# Mutating a minibinder against a lysidine-tRNA(Ile) synthetase C-terminal domain-containing protein

The target is a lysidine-tRNA(Ile) synthetase C-terminal domain-containing protein from a Blastocatellia bacterium, possibly just one domain of it.

Target sequence: MREAIRQLCGHTRRVTSQHVEALERLLEPGKSGRRVLLPAAVVVWREFDALTFRHRPRRPQPYWRELRPGEPIVVEGFGIWLERGVTEAPPSSGQIVLLDDERVPERLAVRSRRPGDRYVPLGRQRPLKLKTLMWAQRIPISERDHWPLVVTAEEDRIVCAPGLPVAAEFAVRAETRRLAVIRFERGRE

Starting binder sequence: MRYESREGRHHLYRTEDGLIYVVDGREIRAEDGITVSDDRVTVSARLFRRYERPLADFLVRLFA

All the structures and binding effects described here are computed, and none has been measured.

## Step 1: D39Q and A56M

With D39Q and A56M, the binder's predicted affinity decreases. In a binder loop, Asp39 forms a salt bridge with target Arg54, which the neutral Gln39 only grazes. In binder helix 2, Ala56 rests against target Val15, while Met56 also reaches target His19, Val20, Leu23 and Leu38. Next door, binder Asp57 loses its hydrogen bond to the Val15 backbone.

The lost polar interactions may outweigh the added packing, though either mutation could be responsible. The starting design remains the running best.

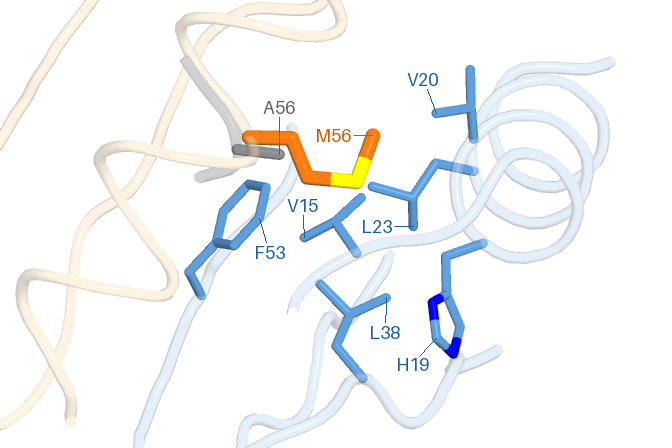
A56M near target Val15, His19, Val20, Leu23 and Leu38, with the old binder laid onto the new pose, the old side chain gray, the new one orange and target residues blue. Each close-up shows one of several predicted models, with close polar atoms joined by dashes; the discussion ignores those that don't recur across predictions.

## Step 2: A45V and A56S

A45V and A56S leave predicted affinity about the same. In binder helix 1, Val45 keeps alanine's contact with target Leu27 and its backbone hydrogen bond to target Asp49, and adds packing against target Arg46, Asp49 and Ala50. Binder Ser56, small like alanine, still touches target Val15. Target Phe53 trades its packing with binder Val43 for binder Phe48. The extra contacts bring no clear benefit, and neither mutation is kept.

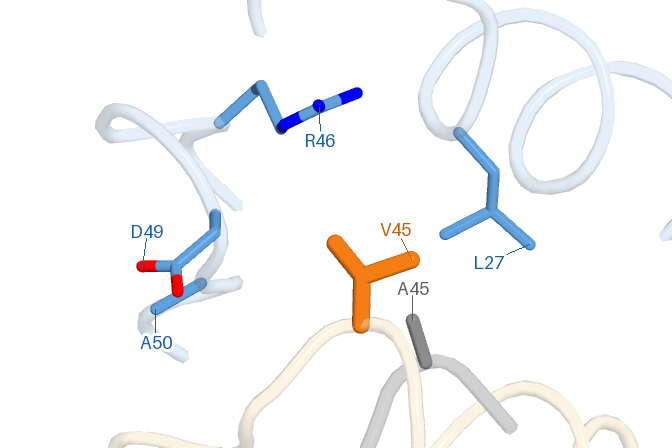
A45V beside target Leu27, Arg46, Asp49 and Ala50.

## Step 3: E7D and D57E

The combination of E7D and D57E is computed to be roughly neutral. Both preserve charge but alter reach, and the binder's loop residue 7 and helix residue 57 each lose a salt bridge to target Arg14. Glu57 stays against target Val15 without bonding to its backbone, and binder Phe63 loses its hydrogen bond to target His55. This suggests that the Arg14 bridges contribute little. The running best is unchanged.

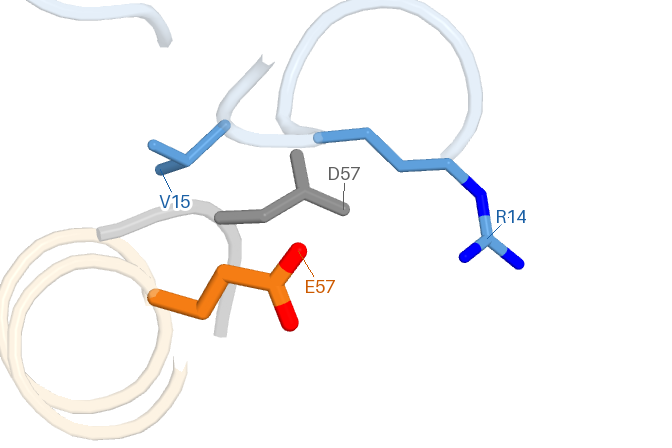
D57E with target Arg14 and Val15.

## Step 4: A45G and L59Y

A45G with L59Y gives a poorer predicted binder, which is set aside. In the running best, binder Ala45 touches target Leu27, and Leu59 in binder helix 2 lies against target Phe53. The variant cannot be placed reliably on the target, so its contacts are unknown. Glycine may loosen helix 1, or tyrosine's larger, hydroxyl-bearing ring may fit poorly beside Phe53.

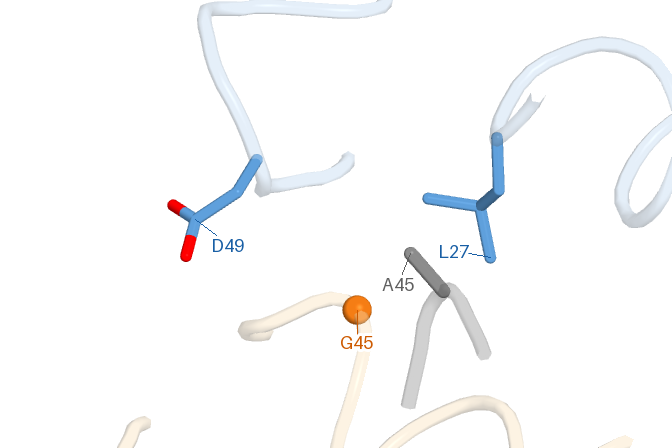
A45G next to target Leu27 and Asp49.

## Step 5: L12Y and V43E

After L12Y and V43E, predicted affinity decreases sharply. Leu12, in binder strand 2, has no consistent target contact. Val43, in binder strand 5, pairs its backbone with target Leu51 and rests its side chain on target Phe53.

The variant's binding position is uncertain. A plausible cause is the cost of burying glutamate's charge against an aromatic ring, although Tyr12 might also disturb the binder's fold. Both mutations are dropped.

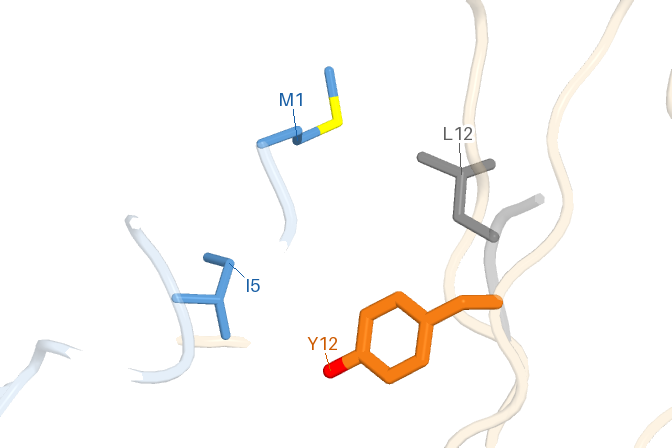
L12Y near target Met1 and Ile5, with the variant laid onto the earlier design's pose.

## Step 6: E7V, V41T and V43T

The variant carrying E7V, V41T and V43T is predicted to bind much more weakly. E7V removes the binder charge that pairs with target Arg14. In the running best, binder Val41 and Val43 join strand 5 to a target strand through backbone hydrogen bonds with Phe53 and Leu51, respectively.

Threonine has valine's shape but replaces a methyl with a hydroxyl. Taken with step 5, this hints that the strand needs nonpolar side chains here, but no mutation is isolated and the variant has no dependable pose. The starting design stays in place.

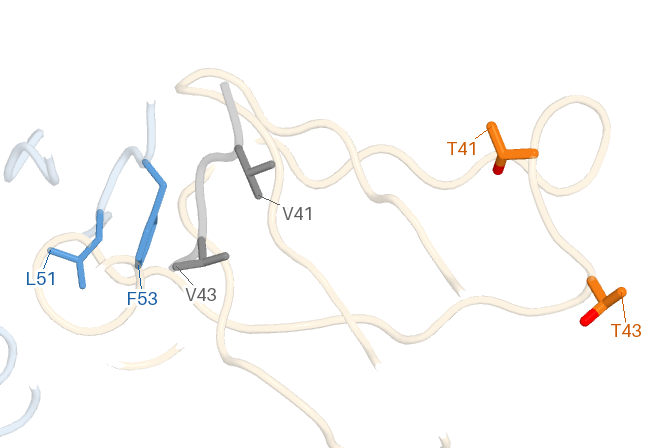
V41T and V43T by target Leu51 and Phe53, with the variant laid onto the earlier design's pose.

## Step 7: D39E, F48Q and E52N

With D39E, F48Q and E52N, the modelled interface deteriorates. Binder Glu39 retains the salt bridge to target Arg54, and binder Asn52 turns a like-charge approach to target Glu24 into a hydrogen bond. Both look chemically reasonable.

In binder helix 1, however, Phe48 covers target Leu23, Leu27 and Leu51, whereas Gln48 misses Leu23. Binder Ala45 also loses touch with Leu27. A polar amide on this leucine patch is the likeliest cause, and none of the mutations is carried forward.

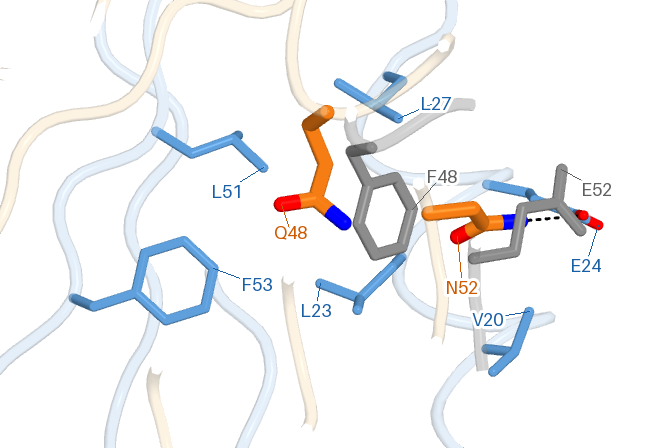
F48Q and E52N among target Leu23, Glu24, Leu27 and Leu51.

## Step 8: R2L and R53K

R2L and R53K make little difference to predicted binding. Position 2, in binder strand 1, has no lasting target contact before or after. In binder helix 2, Arg53 lies against target Val15 and Val20. Lys53 touches target Thr16 and Val20 and hydrogen-bonds to the Val15 backbone, but sits near the positive target Arg14. These effects may cancel, and the running best stands.

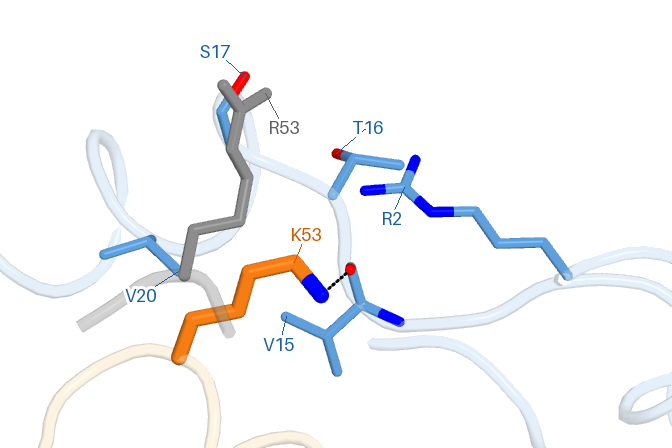
R53K near target Val15, Thr16, Ser17 and Val20.

## Step 9: T42Y, F48W and A64E

Together, T42Y, F48W and A64E are computed to be unfavorable. T42Y replaces a binder strand residue that hydrogen-bonds to target Thr52. F48W enlarges the ring on the target's leucine patch, and A64E adds charge where the binder's tail brushes target Ala40. Crowding by either larger ring is possible, but without a trustworthy pose the cause stays open. All are discarded.

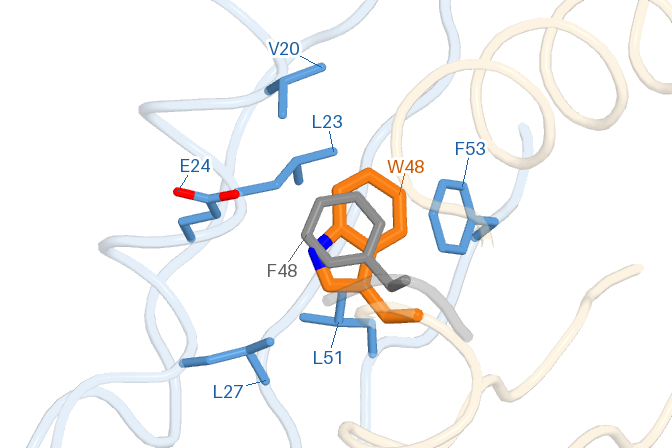
F48W with target Leu23, Leu27, Leu51 and Phe53.

## Step 10: A56N and A64W

Predicted affinity decreases with A56N and A64W, so neither is retained. Binder Ala56 sits against target Val15, and binder Ala64 only skims target Ala40. The new contacts cannot be read with confidence. Steps 1, 2 and 10 are consistent with a preference for a small residue at position 56, though each includes another mutation.

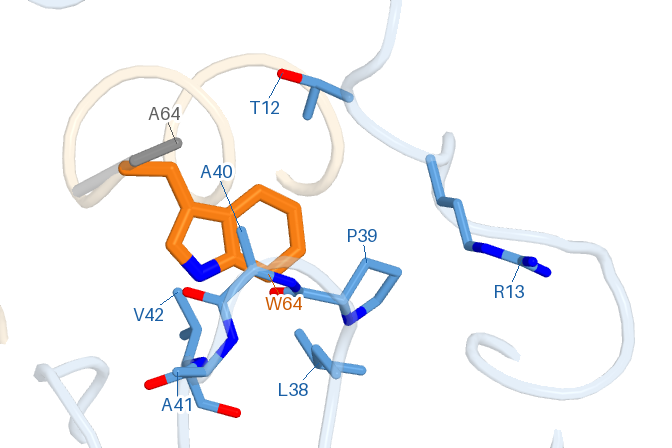
A64W near target Leu38, Pro39, Ala40 and Val42, with the variant laid onto the earlier design's pose.

## Step 11: E52I and R61A

With E52I and R61A, the binder is predicted to bind more tightly. Both lie in binder helix 2, where Glu52 is near the negative target Glu24 and Arg61 is near the positive target Arg14. Ile52 instead nestles against target Leu23 and Leu27, while Ala61 makes no regular contact.

The binder shifts: its Phe48 gains target Phe53 and its Arg49 bonds to the Leu27 backbone, while its Ala45 and Val60 lose target Leu27 and Val42, respectively. Less repulsion and better coverage of the leucines probably explain the result, though the credit cannot be divided. This variant becomes the running best.

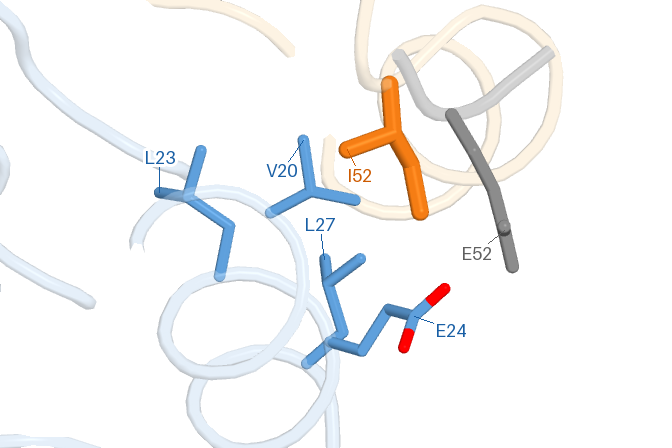
E52I beside target Val20, Leu23, Glu24 and Leu27.

## Step 12: D57E and F58L

When D57E and F58L are added, predicted affinity increases. Local contacts do not explain why: in this background, binder residue 57 simply touches target Val15 before and after, and its helix neighbor 58 has no consistent contact either way.

The pose moves, bringing binder Arg40 against target Glu143 and binder Ile52 against target Glu24. Leu58 may alter how the helix settles, but D57E, part of a neutral pair in step 3, could act differently here. Both mutations join the running best.

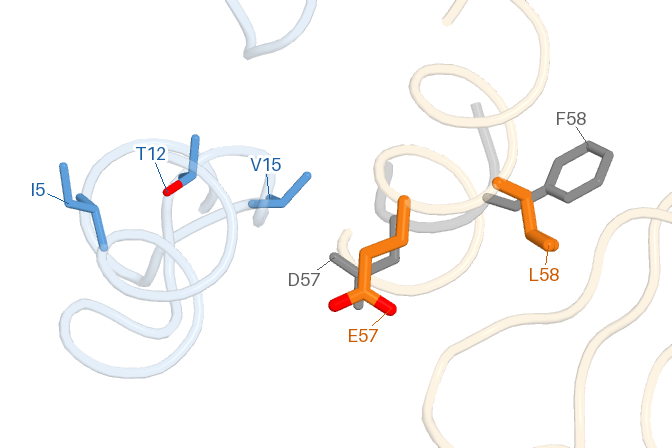
D57E and F58L with target Ile5, Thr12 and Val15.

## Step 13: F48H and R53G

F48H and R53G produce a far poorer predicted binder. Binder Phe48 contacts target Leu23, Leu27, Leu51 and Phe53, and the more polar His48 holds none of them. Binder Arg53 now hydrogen-bonds to target Ser17 and the Val15 backbone and lies against target Val20, whereas Gly53 scarcely reaches Val20.

Binder Phe63 also loses target Phe53. The lost hydrophobic anchor probably matters, as in step 7, and glycine may additionally weaken helix 2. The step 12 design remains the running best.

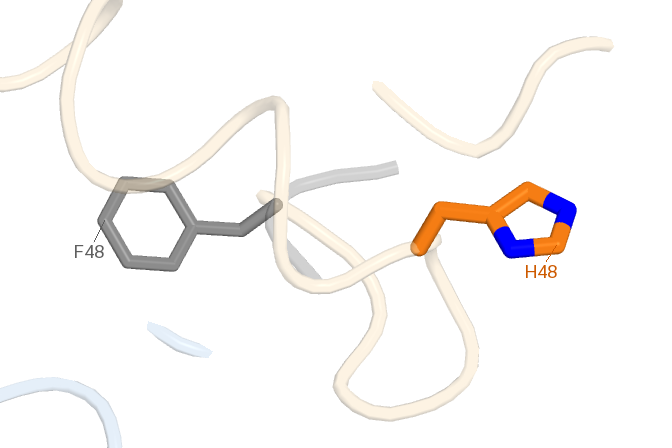
F48H with the old binder laid onto the new pose and no target residue near enough to draw.

## Step 14: V36F, T42I and A45V

The modelled interface improves with V36F, T42I and A45V. Position 36, in binder strand 4, has no persistent target contact with either side chain. Binder Ile42 gives up threonine's hydrogen bond to target Thr52 and only brushes that strand. Binder Val45 keeps alanine's interactions with target Asp49 and adds target Leu27, Arg46 and Ala50.

That packing may help, but it brought no net gain in step 2, and the binder also repositions here. The benefit belongs to the combination, which is carried forward.

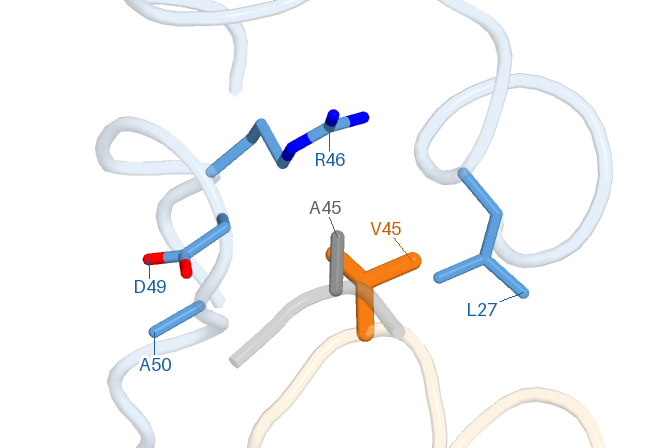
A45V among target Leu27, Arg46, Asp49 and Ala50.

## Step 15: M1F, R6T and V45A

Predicted binding is essentially unchanged by M1F, R6T and V45A. In the running best, binder Met1 touches target Ile5 and pairs with its backbone, while Phe1 only grazes target Ala4 and Arg6. Binder loop position 6 has no stable contact in either form. The pose shifts, and binder Ala45 keeps only target Asp49.

As in step 2, valine's extra packing seems dispensable, which hints that V36F or T42I contributes in step 14. These new mutations are not adopted.

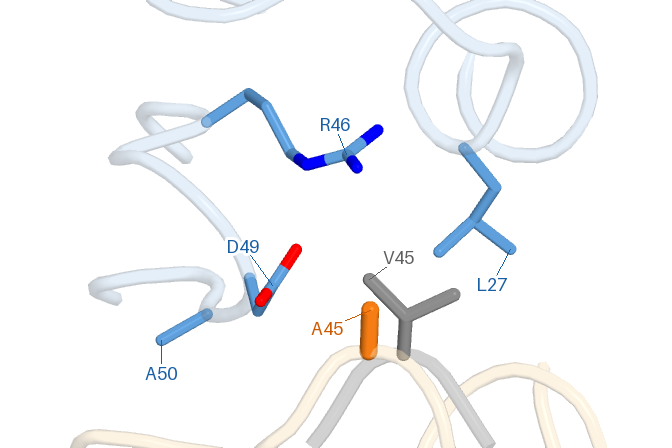
V45A beside target Leu27, Arg46, Asp49 and Ala50.

## What the predictions favor

The best design overall comes from step 14. It carries V36F, T42I, A45V, E52I, D57E, F58L and R61A, has a confidently modelled interface, and is predicted to bind far more tightly than the start.

Final binder sequence: MRYESREGRHHLYRTEDGLIYVVDGREIRAEDGITFSDDRVIVSVRLFRRYIRPLAELLVALFA

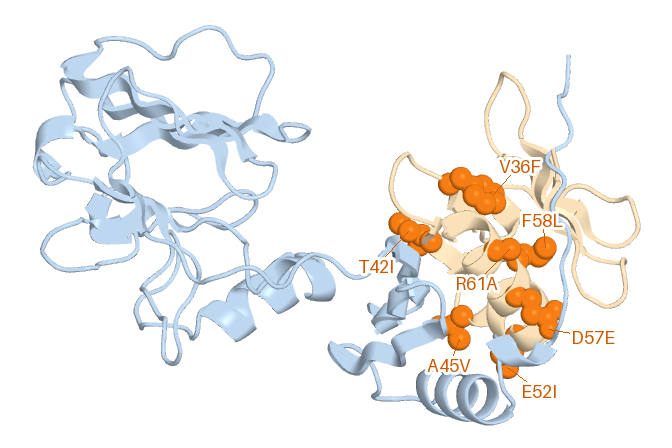
The final complex, with the target pale blue, the binder pale orange and side chains that differ from the start as orange spheres.

The predictions favor a binder strand that pairs with target Leu51 and Phe53, with nonpolar valines at binder positions 41 and 43. Beside it, the target's Leu23 and Leu27 patch suits phenylalanine at binder position 48 and a hydrophobic residue such as isoleucine at 52. Either alanine or valine serves at 45, whose backbone bonds to target Asp49.

Along binder helix 2, the favored designs have arginine or lysine at 53 and a small residue at 56, while Leu59, Val60 and Phe63 cover target Val15, Leu38, Pro39, Val42 and Phe53. The final model also has salt bridges from binder Glu27, Asp39 and Arg40 to target Arg2, Arg54 and Glu143, respectively, though their individual worth is untested.

Because every step combines mutations, these preferences are inferences. They argue against polar side chains at binder positions 41, 43 and 48, extra bulk at 48 and 56, glycine in the contacting helices, and like charges facing target Glu24 or Arg14.